The target is a MarR-family DNA-binding transcriptional regulator from the Bacteroidota/Chlorobiota group, and the chain used here may be just one domain of it.

Target sequence: MSQYKELGSFIDRTYKVVRQDLINRFKNAGVDITPEQWVILNKLSEKDMFQTDLASMSFRDKPTVSRIVDLLVKKNLVERIRDKLDGRKYHVKITPKGNNVIRKATPAVEASRKLGWTNLSDQEYETLIATLDKIFTNYSERDS

The site is mostly helical. Target residues R19, Q20, I23 and K27 form one stretch, loop residues D32 and T34 lead into E36 and Q37, and another stretch runs from P63 to K75, with hydrophobic L71 among the positively charged R67, K74 and K75.

The starting design is an 83-residue minibinder: GAEQEVLDIMDDAYEEFEDAEGDYAEQVTILEYAMLSVAAITQDAKDEAEEKGDEDLEALYEKLKALEDSFFDEQEKLIKAAQ

It meets the target mainly through its second and third helices. Each candidate adds mutations to the running best, which is initially this design. All structures and binding outcomes here come from computation, with nothing measured.

Given Y24S/E76F, the model expects greatly diminished binding. In the starting binder, Y24 on helix 2 rests against target I23 and K27, while E76 on helix 3 forms a salt bridge with target K75. The candidate gives up both the tyrosine ring and the charge, and no reliable pose emerges to show which matters more.

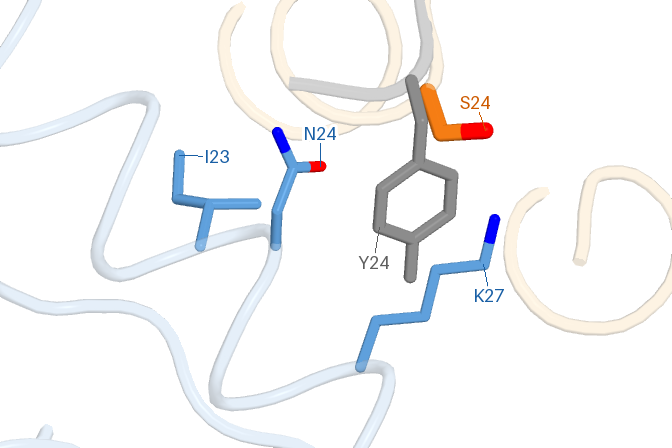
Y24S overlaid on the earlier pose, with the old side chain gray, the new one orange, and target I23, N24 and K27 blue. These views use one predicted model apiece and draw its polar contacts as dashes; some don't hold up in repeat predictions, and the text doesn't count them.

Here is the call for A25G/L36M: predicted binding is down. On helix 2, A25 nestles against target Q20 and I23, and L36 against target R67. Glycine removes a methyl group and tends to loosen helices, while methionine is floppier than leucine. Either could hurt, but the new pose is uncertain.

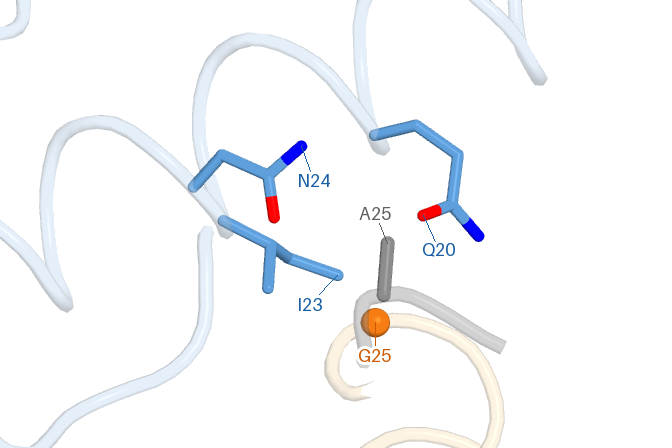
A25G beside target Q20, I23 and N24.

Y24E/Q83L is predicted to weaken binding sharply. Binder Y24 and Q83, in the terminal loop, both lean on target K27. Glutamate could in principle pair with that lysine, but it is a poor replacement for a ring covering target I23. The model cannot place this candidate with confidence.

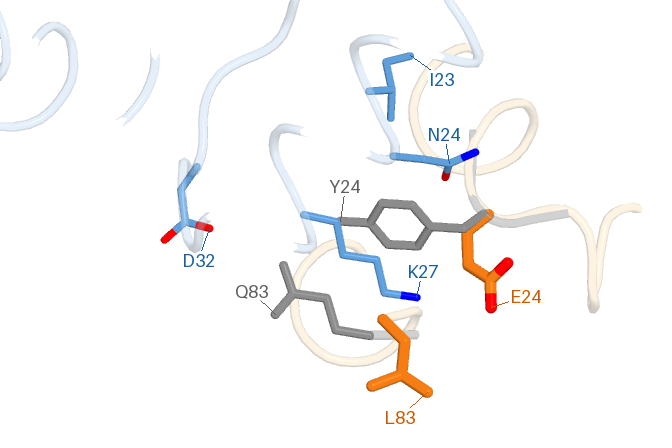
Y24E/Q83L on the earlier pose, near target I23, K27 and D32.

Binding-wise, the E32A/E76D variant is impaired in the prediction. Binder E32, midway along helix 2, hydrogen-bonds to target T34 and Q37, which an alanine side chain cannot do. Aspartate at 76 keeps the charge but has less reach toward target K75. Without a dependable pose, both remain suspects.

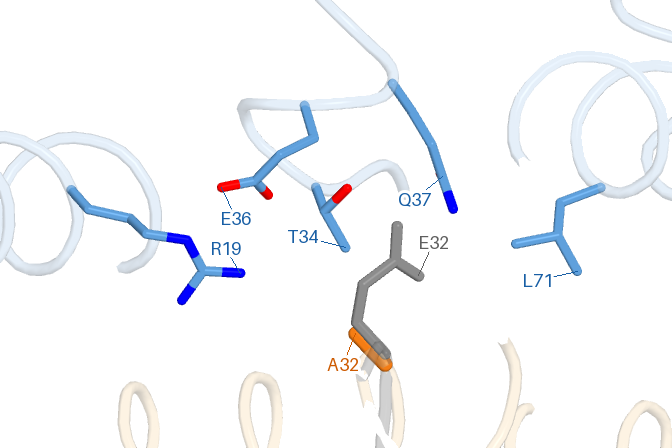
E32A among target R19, T34, E36 and Q37.

The computed outcome for L36K/A40G/E68H, compared with the running best, is a large loss. L36 and A40 on helix 2 touch target R67, and E68 on helix 3 pairs with target K74. No clear pose results. Adding positive charge and removing negative charge opposite this basic stretch plausibly works against the binder.

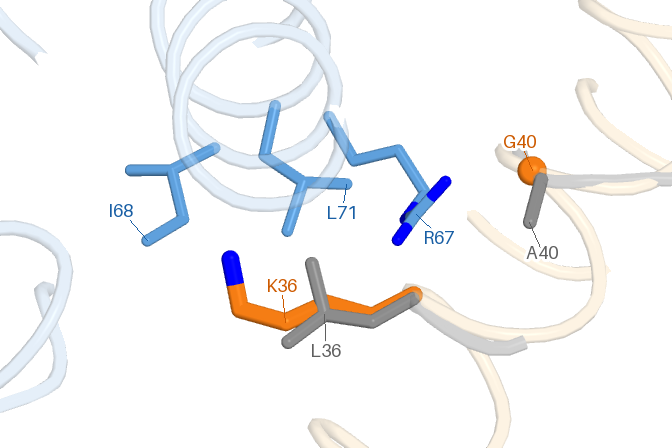
L36K/A40G on the earlier pose, facing target R67, I68 and L71.

What E32L/L36E produces in the model is weaker binding. Leucine at 32 cannot keep the hydrogen bonds to target T34 and Q37. Glutamate at 36 looks like a partner for target R67, but any attraction fails to rescue the pair, and the binder's placement is unresolved.

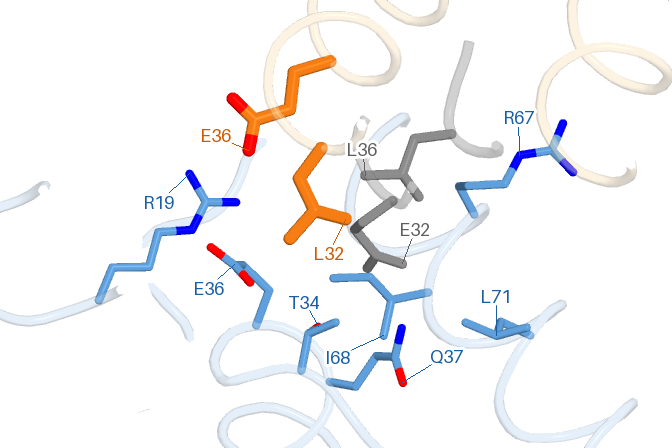
E32L/L36E with target T34, Q37, R67 and L71.

With E32M/Y33Q, the model expects much poorer binding. Methionine again removes the carboxylate that engages target T34 and Q37. The neighboring binder residue, Y33, only grazes target R19 and E36, so position 32 seems the likelier cause, though there is no trustworthy pose to check.

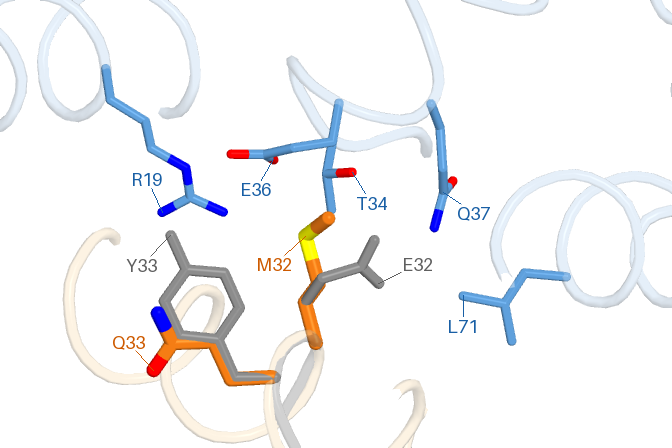
E32M/Y33Q on the earlier pose, near target R19, T34, E36 and Q37.

The call for Y24S/E32V/Q83Y is that predicted binding is far down. The binder loses its ring against target I23 and K27, loses its polar link to target T34 and Q37, and gets a bulkier terminal residue. It finds no convincing pose, and the effects cannot be separated.

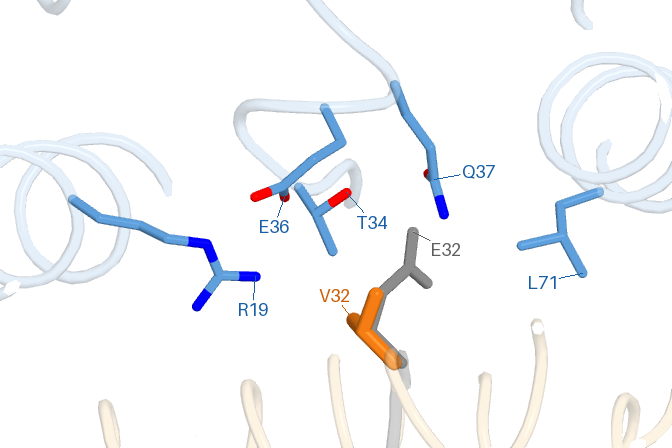
E32V on the earlier pose, beside target T34, E36 and Q37.

D11A/A39L/A40Q strengthens modelled binding. On helix 2, A39 touches only target R67, whereas leucine also reaches target L71. Q40 stays against target R67 as alanine did, and position 11 on helix 1 has no lasting target contact either way. Added hydrophobic packing is the natural explanation, though it is not tested alone. All three mutations enter the running best.

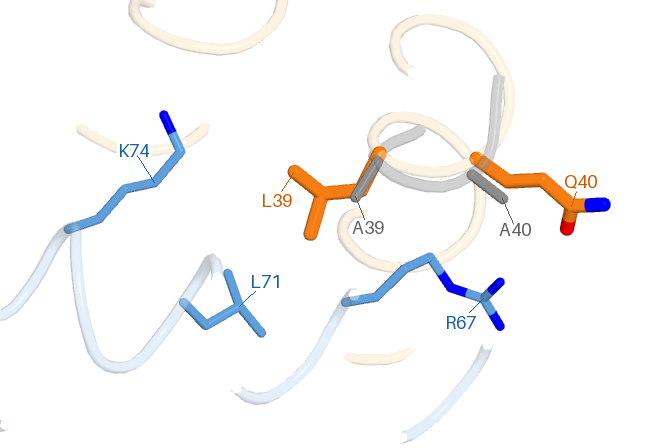
A39L/A40Q facing target R67, L71 and K74.

In predicted binding, the Y33W/E76Y variant is impaired. Tyrosine at 76 trades the salt bridge to target K75 for packing against target L71, K74 and K75, while W33 finds no steady partner. The binder shifts, picking up contacts with target P63 and R67, but its T29 stops packing against target R19 and its L39 leaves target L71. The new contacts apparently do not repay the old.

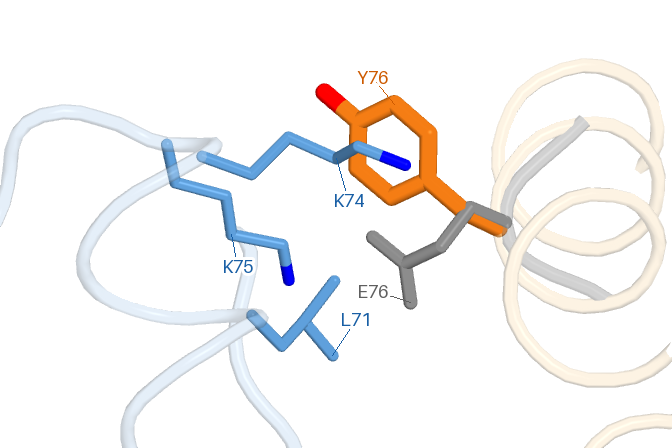
E76Y near target L71, K74 and K75, with the old binder overlaid on the new pose.

Against the running best, the computed outcome for T29S/Q40A is a wash. On helix 2, serine keeps threonine's hydrogen bond to target R19 but loses its packing. A40 still touches target R67, although a backbone hydrogen bond between binder L36 and that arginine disappears. These losses seem cheap, and the running best stays as it is.

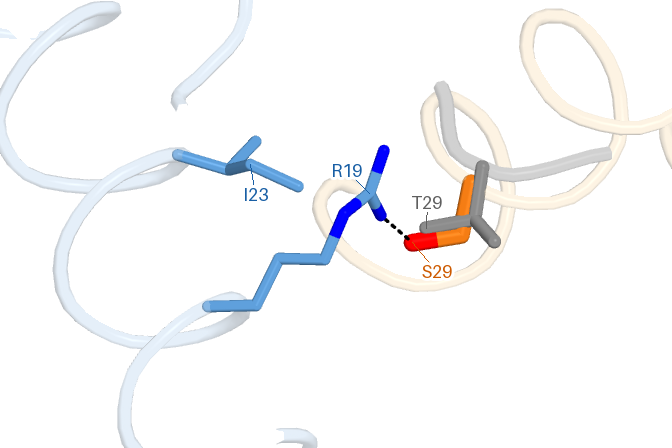
T29S beside target R19 and I23.

What L39I/Q40E yields is weaker predicted binding. Isoleucine, which branches closer to the backbone, touches target P63 and R67 and misses L71. E40 makes no stable contact, despite a charge that should suit target R67, and binder E32 loses its hydrogen bond to target Q37. Shape may count for more here than charge matching.

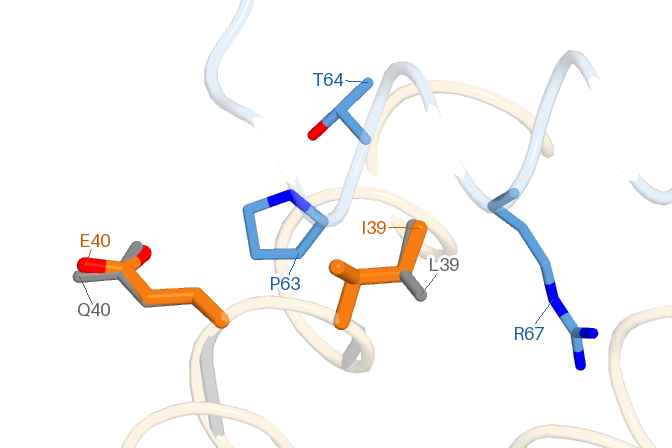
L39I/Q40E near target P63, T64 and R67, with the old binder overlaid on the new pose.

Given Q40A/A81E, the model expects essentially unaltered binding. Alanine again keeps contact with target R67, and position 81 on helix 3 stays clear of the target. Neither mutation is kept. Two neutral candidates containing Q40A suggest that glutamine contributes little to the earlier gain.

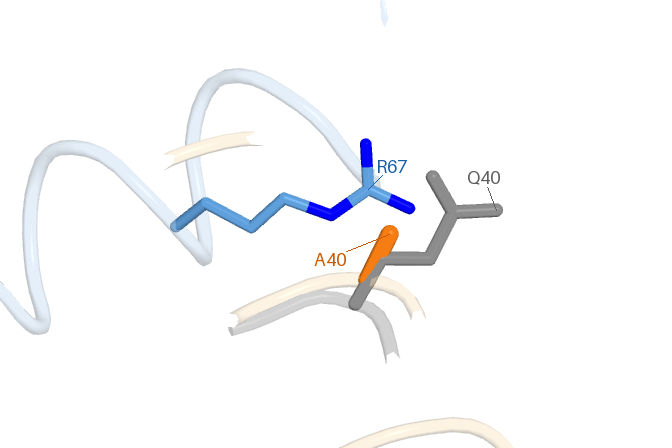
Q40A next to target R67.

For Y24R/L39Q/Q40R, the call is a steep drop in predicted binding, with no settled pose. The arginines replace residues that touch target K27 and R67, inviting repulsion at both ends of helix 2. Glutamine at 39 also puts a polar group where leucine meets target L71.

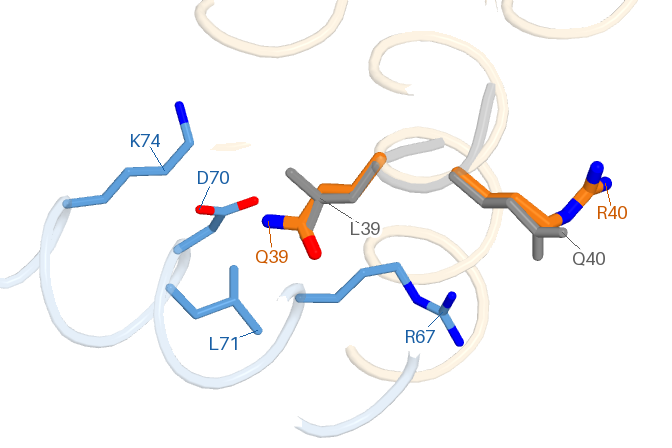
L39Q/Q40R on the earlier pose, facing target R67, D70, L71 and K74.

E58L/E76Q is computed to strengthen binding. In the running best, E76 pairs with target K75 but also lies near the negatively charged target D32. Glutamine gives up the salt bridge and hydrogen-bonds to that aspartate, plausibly relieving repulsion. Binder L36 gains packing against target I68, and binder Q43 against target R67. Position 58 on helix 3 has no steady target contact, though an indirect effect is possible. Both mutations carry forward.

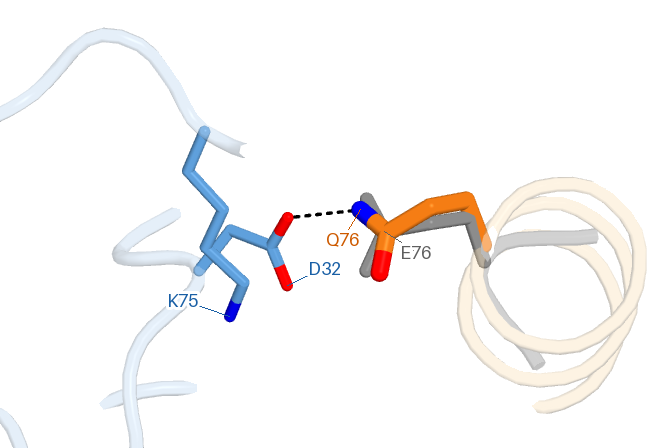
E76Q with target D32 and K75.

Binding-wise, the Y24E/T29Y/M35Y variant is predicted to be severely impaired. Besides losing the ring at 24, helix 2 must fit large tyrosines where T29 meets target R19 and M35 meets target L71. Crowding is possible, but the pose is too uncertain to tell.

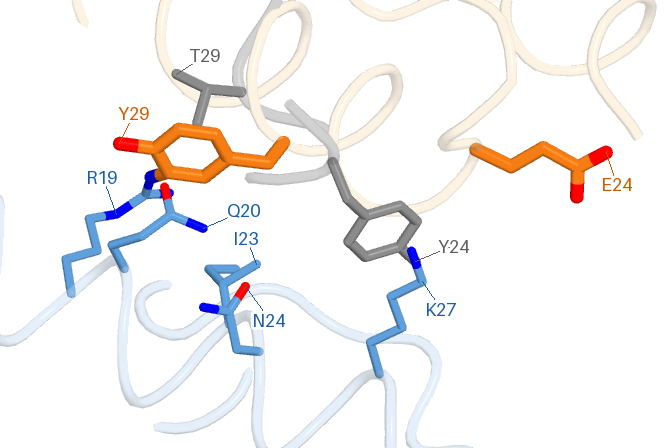
Y24E/T29Y near target R19, I23 and K27.

The modelled outcome for Y33N/Q75E, relative to the running best, is a gain. Asparagine drops tyrosine's glancing touch on target R19, and binder position 75 on helix 3 has no persistent contact before or after. The contacts do not explain this result. Both mutations join the running best.

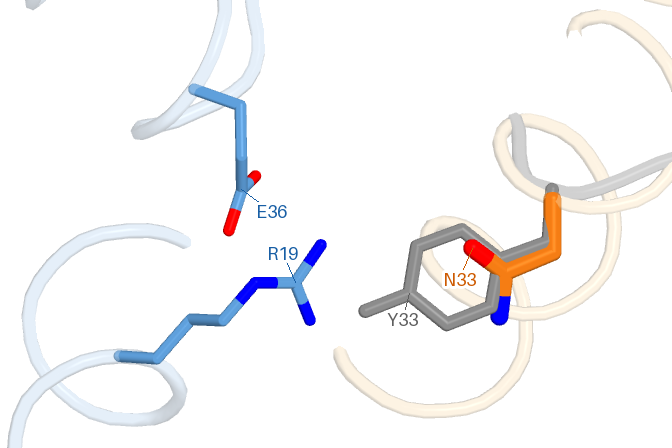
Y33N near target R19 and E36.

What E32Y/Q43F/K65D produces is much weaker predicted binding. By now, binder E32 has a salt bridge to target R19 as well as its hydrogen bonds to target T34 and Q37. Tyrosine exchanges all of that for packing against target E36. Position 43 on helix 2 moves from target R67 to P63, and binder L36 loses target R67 and I68. On helix 3, K65D removes a positive charge near target K74 but forms no salt bridge.

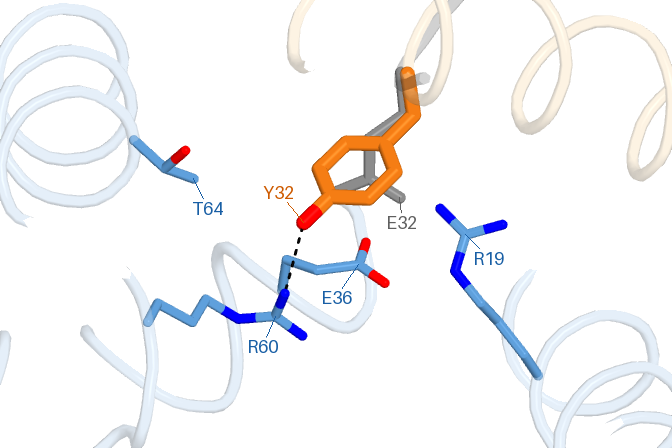
E32Y near target R19, E36, R60 and T64, with the old binder overlaid on the new pose.

Given V28R/L36R/F72V, the model expects greatly diminished binding and offers no credible pose. On helix 2, V28 covers target I23, and L36 sits against target R67, I68 and L71. On helix 3, F72 spans target L71, K74 and K75. Charging the first two positions and shrinking the third probably dismantles much of the hydrophobic interface.

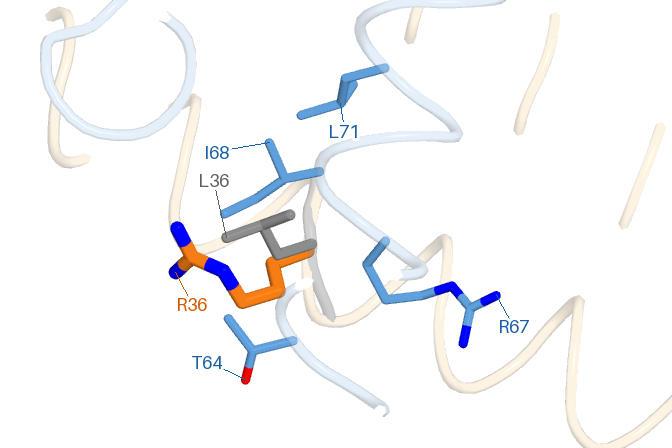
L36R on the earlier pose, facing target T64, R67, I68 and L71.

The overall best design carries D11A/Y33N/A39L/A40Q/E58L/Q75E/E76Q. It is predicted to bind far better than the start, and its interface is modelled with confidence.

Final sequence: GAEQEVLDIMADAYEEFEDAEGDYAEQVTILENAMLSVLQITQDAKDEAEEKGDEDLLALYEKLKALEDSFFDEEQKLIKAAQ

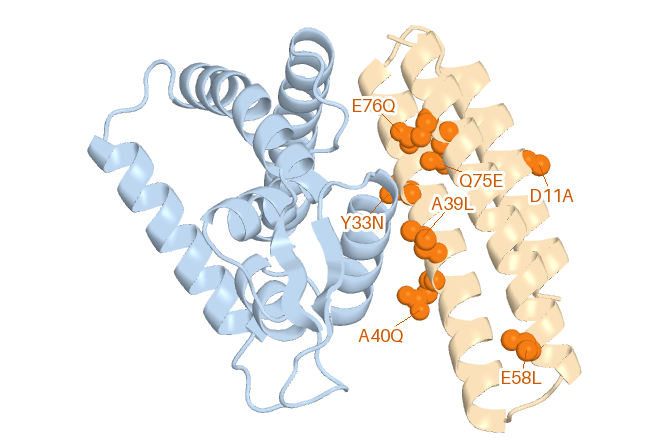
The final complex, with the target pale blue, the binder pale orange and the side chains that differ from the start as orange spheres.

The predictions favor a largely hydrophobic face on helix 2 with an acidic residue in its middle. At one end, aromatic Y24, small A25 and aliphatic V28 cover target I23. Toward the other, M35, L36 and L39 gather around target L71, joined by F72 from helix 3, and both leucines also lie against target R67. Between these patches, binder E32 engages target R19, T34 and Q37. Every candidate replacing Y24 or E32 fares worse, although always alongside other mutations.

Around that core, the favored binder offers a small hydroxyl side chain at 29 for target R19, and acidic E68 and D69 for target K74. Position 40 accepts alanine or glutamine. Neutral glutamine appears to suit 76, though its hydrogen bond to target D32 does not persist in the final model. The predictions argue against adding positive charge opposite target K27 or R67, making the hydrophobic positions polar, and trading the polar network at binder position 32 for bulk.